Researcher: The target is the high frequency lysogenization protein HflD homolog from Echinimonadaceae: MSHSDFTDRMIALSGVCQSAWLVSQVARKGTLDDEIFEVALNSILETSPDQAADVFGGIGNVRTGARQLIQHLDPKKSSRDMDVFRYSVSLLALQKRLAKIPGAFDTLAERIDQAKRQVGHFDVTDDSMVSSFAAIYTDVISPIGQRIQVAGAPANLQPKANQDRIRASLLAGVRAAVMWRQLGGNRLQFLLSRKKMLAATEDIIAL

The starting minibinder is: MSRREKLKKELQELFERFDKASEKEFKKLKKEFIDILAKYGFYGSKKVKEINILFLKLMREAFNGERKNKDKYI

In silico complex, binder last:
């Protein structure tokens, strides 16, 4: 495994944590960071990247996710967002479940291609696009029966627009988790490679 | 097979059992996890051990095939 492959893996994992962070913002606050949300939604549409960072439009665009990931890796840190950690882990589990379902990723690819054609008519964060991403999640991912528990205020979770933002963010998280897996990511690395993961994540933040 | 590869294999086998474990069985598997790390000299500080245990708990909750608290799901 080359050094750049491992760093790219941590870029992907930072993307997972960033999508989880977006979910937590909507669930707790009823809003989200529009620039980071745009990065997440564009990452769904980037299906043939030259480099892992290209999925996110550049390595600097996953700093928020990398800062969350540091809190989960560094034993010296005392400020850990447990919802972000739980959603991130759940996205990794969801990816593993999807990989076992014949045709699920082919169906996702087909639906994403449809969304690519739609974006030519709308901004990626337009409500109609967000609803389209949420529908992909609902139609393809939700039926596998392993849903992610989102904790937040009912006032934030009940509006359809917020449900759509959460589901679109979760879809982006699945996309990042798929890339993480393709780059050789696995859950044992959290136990056996923590120091290396931490160093690479610190490099991402510093860039 | 190197010691690190043996450790990795034992942890992989434990995780497969862990994915199917009830909450009751989690206590037993947590002890087995700690014993495996000790066997290979792969412990850390108290804080590292706490993070590992937290991660095991989250992994069990996420990778278990049964759903809970449907009212909280999106």
């Amino acid at each position: 495994m080359s050094h750049s492959d491992f760093t790219d893996r941590m870029i992907a994992l930072s993307g997972v944590c960033q999508s989880a962070w977006l979910v937590s913002q909507v669930a707790r606050k009823g809003t989200l960071d529009d620039e980071i949300f745009e990065v997440a939604l564009n990452s769904i549409l980037e299906t043939s990247p030259d480099q892992a960072a290209d999925v996110f439009g550049g390595i600097g665009n996953v700093r928020t996710g990398a800062r969350q990931l540091i809190q989960h890796l560094d034993p010296k840190k005392s400020s850990r967002d447990m919802d972000v950690f739980r959603y991130s882990v759940s996205l990794l589990a969801l990816q593993k479940r999807l990989a076992k379902i014949p045709g699920a990723f082919d169906t996702l690819a087909e639906r994403i291609d449809q969304a690519k054609r739609q974006v030519g008519h709308f901004d990626v964060t337009d409500d109609s696009m967000v609803s389209s991403f949420a529908a992909i999640y609902t139609d393809v991912i939700s039926p596998i029966g392993q849903r992610i528990q989102v904790a937040g205020a009912p006032a934030n979770l009940q509006p359809k627009a917020n449900q759509d933002r959460i589901r679109a963010s979760l879809l982006a998280g699945v996309r990042a988790a798929v890339m993480w897996r393709q780059l050789g990511g696995n859950r044992l690395q959290f136990l056996l490679s923590r120091k290396k993961m931490l160093a690479a994540t610190e490099d991402i933040i510093a860039l | 097979m190197s010691r690190r590869e043996k450790l990795k294999k034992e942890l992989q086998e434990l995780f497969e059992r862990f994915d199917k474990a009830s909450e009751k069985e989690f206590k037993k598997l947590k002890k087995e996890f700690i014993d495996i790390l000790a066997k290979y000299g792969f412990y850390g500080s108290k804080k590292v051990k706490e993070i590992n245990i937290l991660f095991l708990k989250l992994m069990r909750e996420a990778f278990n095939g049964e759903r809970k608290n449907k009212d909280k799901y999106i």

Modeller: All structures and binding changes here are computed predictions, not observations.

Researcher: True or false: changing the binder's leucine 54 to alanine and leucine 58 to arginine weakens binding.

Modeller: True, predicted binding is far weaker. Leu54 lay against target Met82 and Phe85, and Leu58 against target Phe85, Arg86 and Val89. The variant has no reliable placement, perhaps because it removes hydrophobic bulk and puts positive charge beside a target arginine.

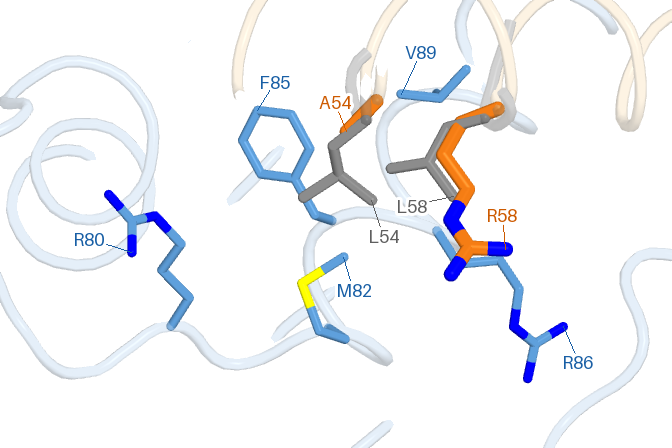
Leucine 54 to alanine and leucine 58 to arginine, with old side chains gray, new ones orange, and target residues including Met82, Phe85 and Arg86 blue. Only one of the repeated predictions is pictured each time, with dashes for its possible hydrogen bonds; the text counts only contacts that most of the models share.

Researcher: Would lysine 47 to leucine, leucine 54 to isoleucine, phenylalanine 63 to tryptophan and asparagine 64 to glutamine make binding weaker or stronger?

Modeller: Much weaker, the prediction says. Binder Phe63 touched target Ala93, Lys96 and Arg187, where tryptophan may be too bulky, but without a dependable structure no substitution can be singled out.

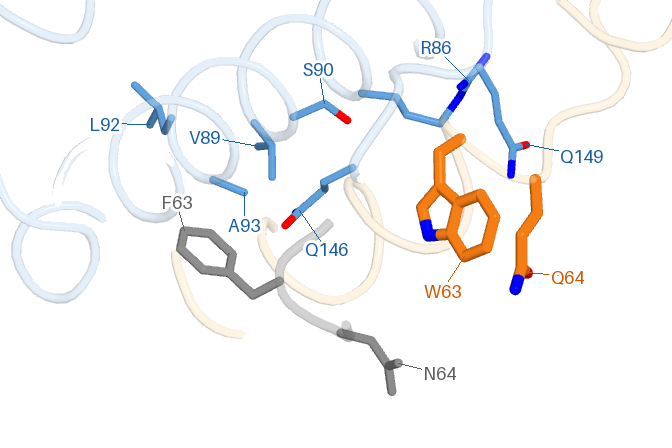
Phenylalanine 63 to tryptophan and asparagine 64 to glutamine, overlaid on the earlier pose near target Ala93 and Gln146.

Researcher: My colleague thinks aspartate 19 to glutamine with lysine 68 to glutamate binds more poorly. Is that true?

Modeller: Yes, a large loss is predicted, with no settled pose. Binder Lys68 had no lasting contact, whereas Asp19 formed a salt bridge with target Arg187, so losing that charge pair is the likelier cause.

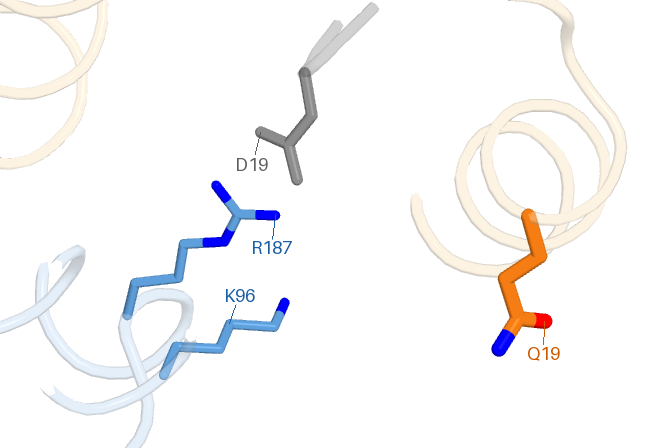
Aspartate 19 to glutamine, overlaid on the earlier pose near target Lys96 and Arg187.

Researcher: Is binding enhanced by arginine 4 to threonine, isoleucine 51 to lysine, phenylalanine 63 to glutamine and asparagine 64 to glycine?

Modeller: No, predicted binding is essentially unaltered, so the starting design remains the incumbent. Binder Thr4 loses target Leu192, and Gln63 only grazes the surface. The new Lys51 hydrogen bonds to the target backbone at Gln71 and Lys77, which may compensate.

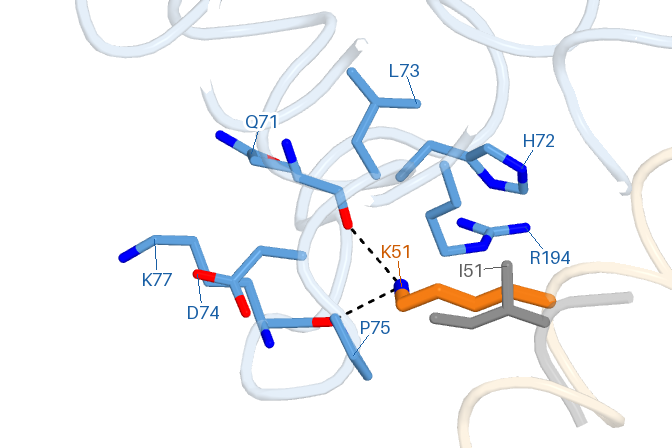
Isoleucine 51 to lysine, beside target Gln71, Pro75 and Lys77.

Researcher: What's the binding outcome of phenylalanine 15 to isoleucine, phenylalanine 55 to tyrosine and lysine 68 to proline?

Modeller: A large predicted reduction, leaving the pose uncertain. Binder Phe15 covered target Arg187, Leu188 and Leu191. Binder Phe55 sat among target Phe85, Val89, Arg187, Phe190 and Leu191, a mostly nonpolar setting that may not suit tyrosine's hydroxyl.

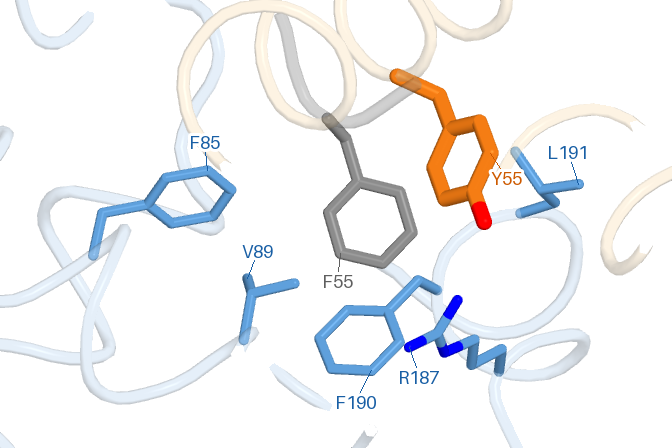
Phenylalanine 55 to tyrosine, among target Phe85, Val89 and Phe190.

Researcher: Good or bad for binding: aspartate 19 to serine, alanine 62 to asparagine and tyrosine 73 to tryptophan?

Modeller: Very bad, as modelled, and no convincing complex forms. The salt bridge to target Arg187 is again removed, though disturbing binder Ala62 against target Val89, or Tyr73 along target Arg147 to Gln149, could also contribute.

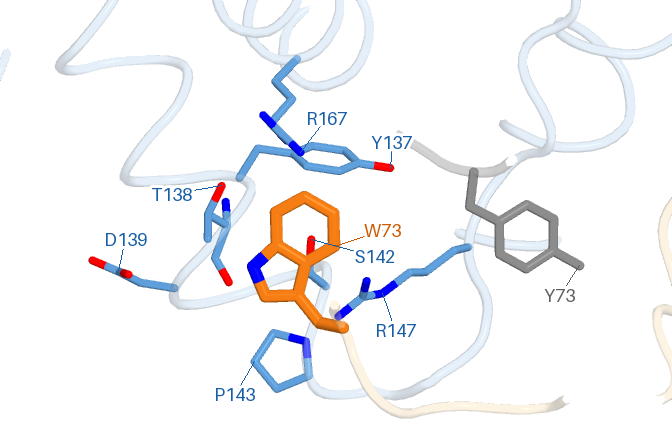
Tyrosine 73 to tryptophan, overlaid on the earlier pose near target Tyr137 and Arg147.

Researcher: True or false: phenylalanine 42 to lysine, lysine 47 to histidine, valine 48 to isoleucine and phenylalanine 55 to leucine weaken binding.

Modeller: True, predicted binding falls sharply, and the new contacts are unclear. The binder gives up rings that met target Leu192 and the patch around target Phe85, plausibly sacrificing hydrophobic burial.

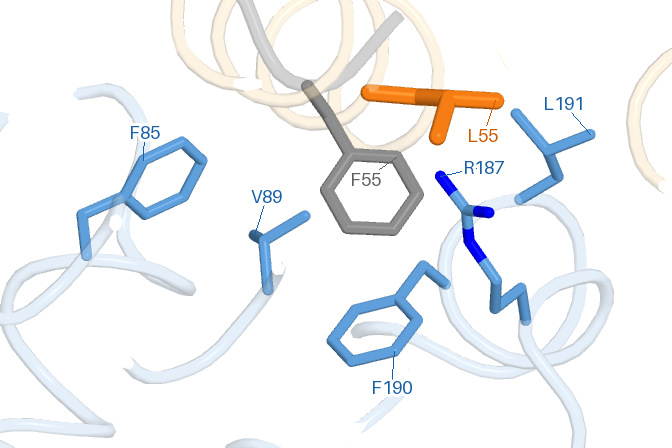
Phenylalanine 55 to leucine, among target Phe85, Phe190 and Leu191.

Researcher: Would glutamate 16 to glutamine, isoleucine 51 to leucine, leucine 54 to phenylalanine and alanine 62 to valine make binding weaker or stronger?

Modeller: Weaker is the expectation. Binder Phe54 gains no partners, Val62 loses the backbone hydrogen bond to target Gln146, and binder Phe55 leaves target Val89. The added bulk may shift the helix.

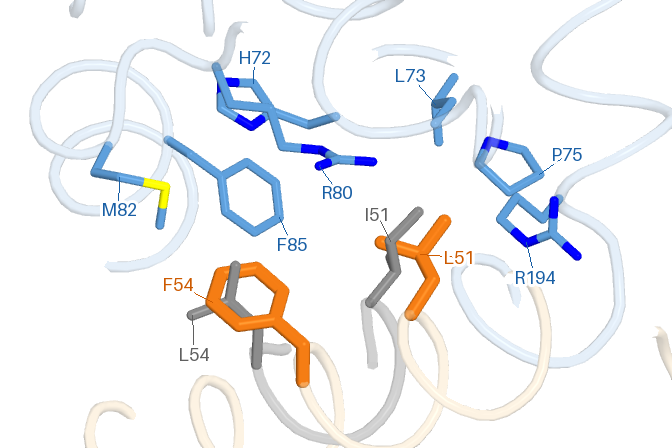
Isoleucine 51 to leucine and leucine 54 to phenylalanine, near target Pro75, Met82 and Phe85.

Researcher: Is my colleague right that arginine 67 to glutamine with isoleucine 74 to phenylalanine binds more poorly?

Modeller: No, it is predicted to bind far more strongly, and becomes the incumbent. Phe74 keeps target Val150, Ile166 and Arg167, adds Leu157 and Gln163, and makes backbone hydrogen bonds with target Tyr137 and Ile148. Where Arg67 hardly made contact, Gln67 bonds to the backbone of target Arg147. Together they seem to anchor the binder's tail.

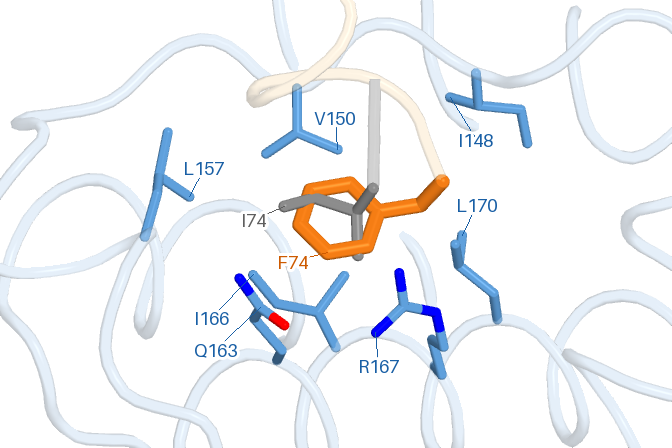
Isoleucine 74 to phenylalanine, among target Val150, Leu157 and Ile166.

Researcher: Is binding enhanced by phenylalanine 33 to methionine, phenylalanine 42 to isoleucine and alanine 62 to glutamine?

Modeller: No, computed binding is about level, so the incumbent stays. Met33 retains target Leu191, while Ile42 only skims target Leu192 and Gln62 leaves target Ser90. New packing elsewhere, including binder Met59 against target Leu92 and Ala93, may offset this.

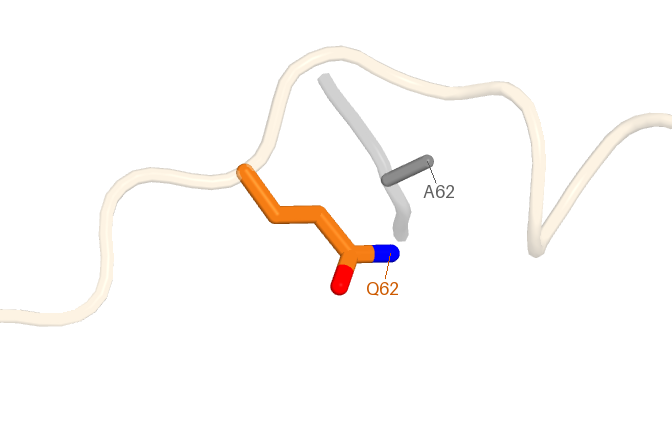
Alanine 62 to glutamine, with the old binder overlaid on the new pose and no target residue near enough to draw.

Researcher: What's the outcome of phenylalanine 42 to tyrosine, lysine 47 to methionine and valine 48 to lysine?

Modeller: A steep reduction in predicted binding, without a trustworthy pose. Binder Val48 rested against target Pro75 and Arg194, so a lysine there might be repelled by the arginine.

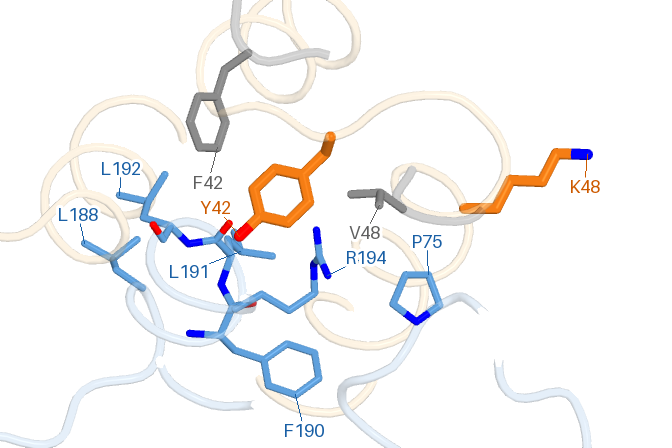
Phenylalanine 42 to tyrosine and valine 48 to lysine, overlaid on the earlier pose near target Pro75, Leu192 and Arg194.

Researcher: Good or bad for binding: phenylalanine 42 to tyrosine, valine 48 to glutamate and isoleucine 51 to leucine?

Modeller: Good, by prediction, and all three carry forward. Tyr42 hydrogen bonds to the backbone of target Leu191, Glu48 keeps target Pro75, and Leu51 trades target Arg80 for Leu73, Pro75, Phe85 and Arg194. Binder Tyr42 and Leu51 each appeared in a losing design, so context apparently matters.

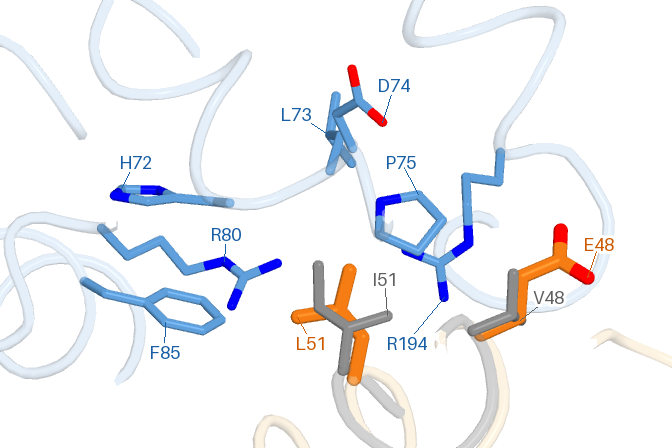
Isoleucine 51 to leucine and valine 48 to glutamate, near target Leu73, Pro75 and Arg194.

Researcher: True or false: alanine 62 to phenylalanine, glutamine 67 to tyrosine, lysine 72 to isoleucine and tyrosine 73 to aspartate weaken binding.

Modeller: False, modelled binding strengthens, making this the incumbent. Ala62 met only target Ser90, whereas Phe62 also reaches target Ala93, Leu94 and the loop from Gln146 to Ile148. Tyr67 lies along that loop, and Ile72 adds target Leu157. The broader packing probably outweighs Asp73 losing target Gln149.

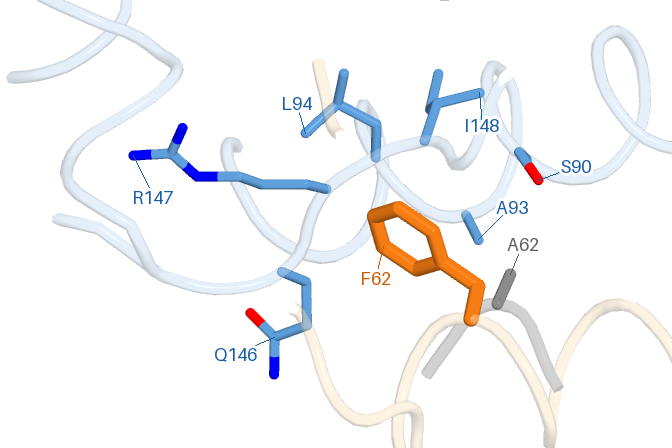
Alanine 62 to phenylalanine, among target Ser90, Leu94 and Ile148.

Researcher: Would glutamine 12 to asparagine, phenylalanine 15 to alanine and glutamate 16 to arginine bind more weakly than the incumbent, or more strongly?

Modeller: More weakly, as computed. Binder Phe15 packed against target Arg187 and Leu188, and Glu16 formed salt bridges with target Lys96 and Arg187. Both replacements merely brush that arginine, presumably because one is too short and the other shares its charge.

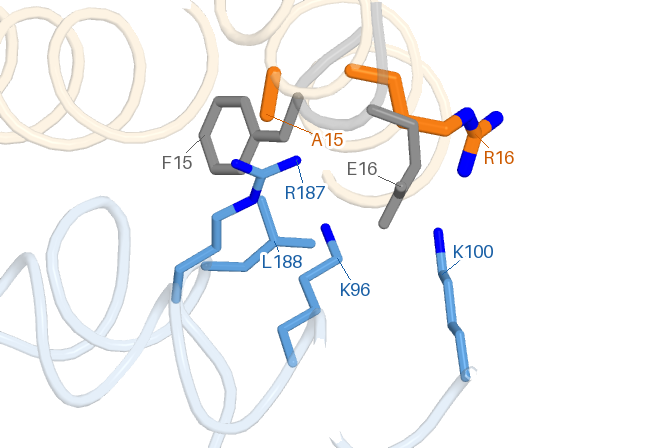
Phenylalanine 15 to alanine and glutamate 16 to arginine, near target Lys96, Arg187 and Leu188.

Researcher: My colleague expects poorer binding from glutamate 16 to alanine with tyrosine 42 to serine. Do you agree?

Modeller: Yes, it is predicted to be far poorer. Neither small replacement holds a contact, so position 16 loses its salt bridges to target Lys96 and Arg187, and position 42 its packing against target Leu191 and Leu192.

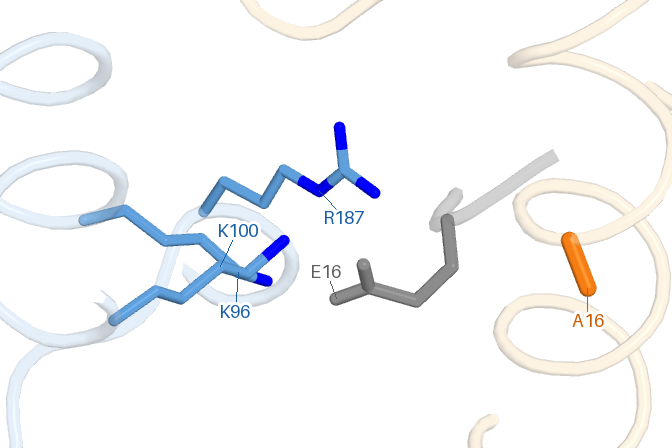
Glutamate 16 to alanine, near target Lys96, Lys100 and Arg187.

Researcher: Is binding enhanced by leucine 11 to valine, leucine 37 to isoleucine and phenylalanine 55 to leucine?

Modeller: No, predicted binding is greatly diminished, and the placement is unresolved. Binder Leu11 reached target Leu188 and Leu191, while Phe55 sat between target Phe85 and Phe190. Smaller side chains may underfill both sites.

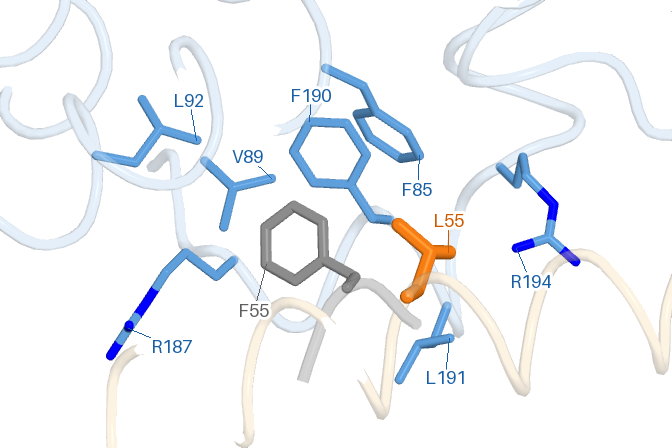
Phenylalanine 55 to leucine, among target Phe85, Leu92 and Phe190.

Researcher: What's the outcome of leucine 51 to arginine, leucine 56 to tyrosine and phenylalanine 62 to histidine?

Modeller: A large drop in expected binding, with no clear pose. Binder Leu51 and Phe62 both covered nonpolar target residues, including Leu73 and Leu94 respectively, which probably suit arginine and histidine less well.

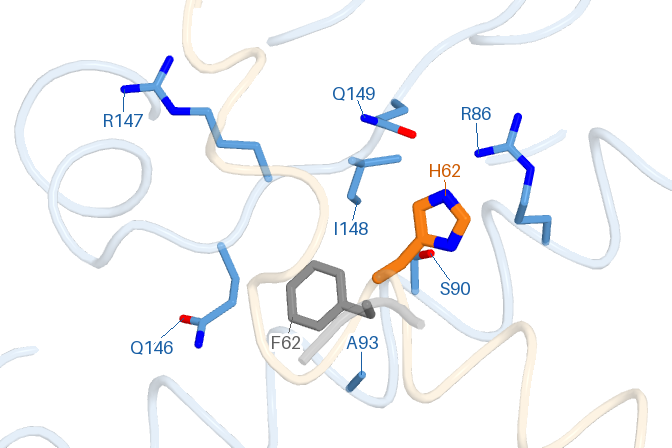
Phenylalanine 62 to histidine, overlaid on the earlier pose near target Ser90, Ala93 and Ile148.

Researcher: Good or bad for binding: lysine 8 to glutamate, leucine 51 to phenylalanine and phenylalanine 74 to tryptophan?

Modeller: Very bad, in the prediction. Trp74 loses target Leu170 and the backbone pairing with Ile148, Glu8 loses target Leu192, and Phe51 reaches target Phe190 while binder Phe55 leaves target Phe85. The larger rings may crowd their sites.

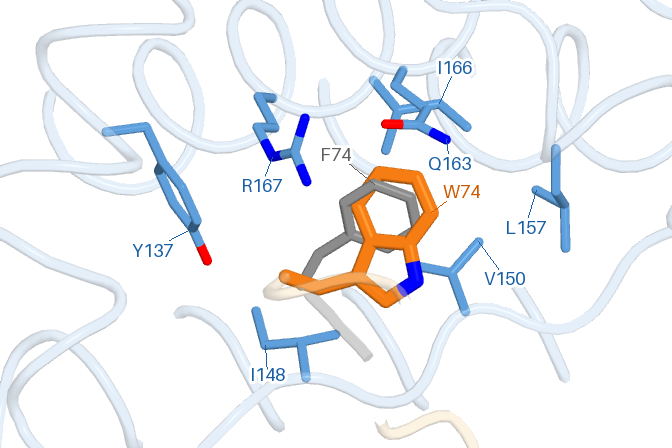
Phenylalanine 74 to tryptophan, among target Tyr137, Ile148 and Val150.

Researcher: Which design is best overall?

Modeller: The one that introduced Phe62, Tyr67, Ile72 and Asp73 while keeping Tyr42, Glu48, Leu51 and Phe74. It is predicted to bind far better than the start: MSRREKLKKELQELFERFDKASEKEFKKLKKEFIDILAKYGYYGSKKEKELNILFLKLMREFFNGEYKNKDIDF

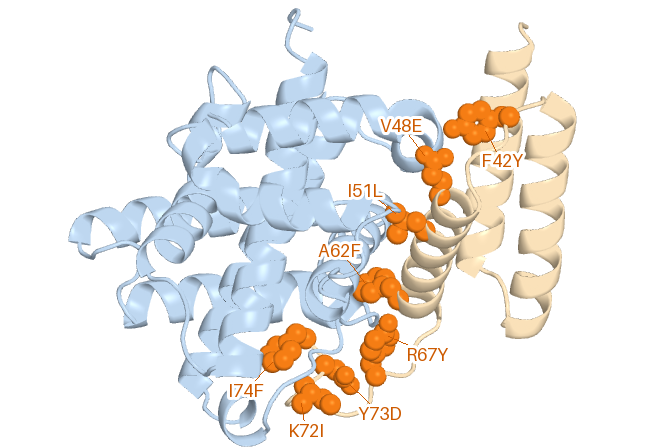
The final complex, with the target pale blue, the binder pale orange and side chains that differ from the start as orange spheres.

Researcher: What does this target want from a binder?

Modeller: Substitutions came in groups, so individual roles are inferred. The predictions favor a hydrophobic helix face, with binder Leu51, Leu54, Phe55 and Leu58 around target Phe85, and Phe62 reaching target Leu94 and Ile148. They favor acids at binder positions 16 and 19 facing target Lys96 and Arg187, and substantial side chains at 11, 15 and 42 over target Leu188, Leu191 and Leu192. The binder's tail does best with Tyr67 and Phe74, combining aromatic packing with hydrogen bonds to the target's loop.

They disfavor removing those acids, shrinking binder Phe15, replacing Phe55 with leucine or tyrosine, placing positive charge at 48 or 58, and enlarging Phe74 to tryptophan.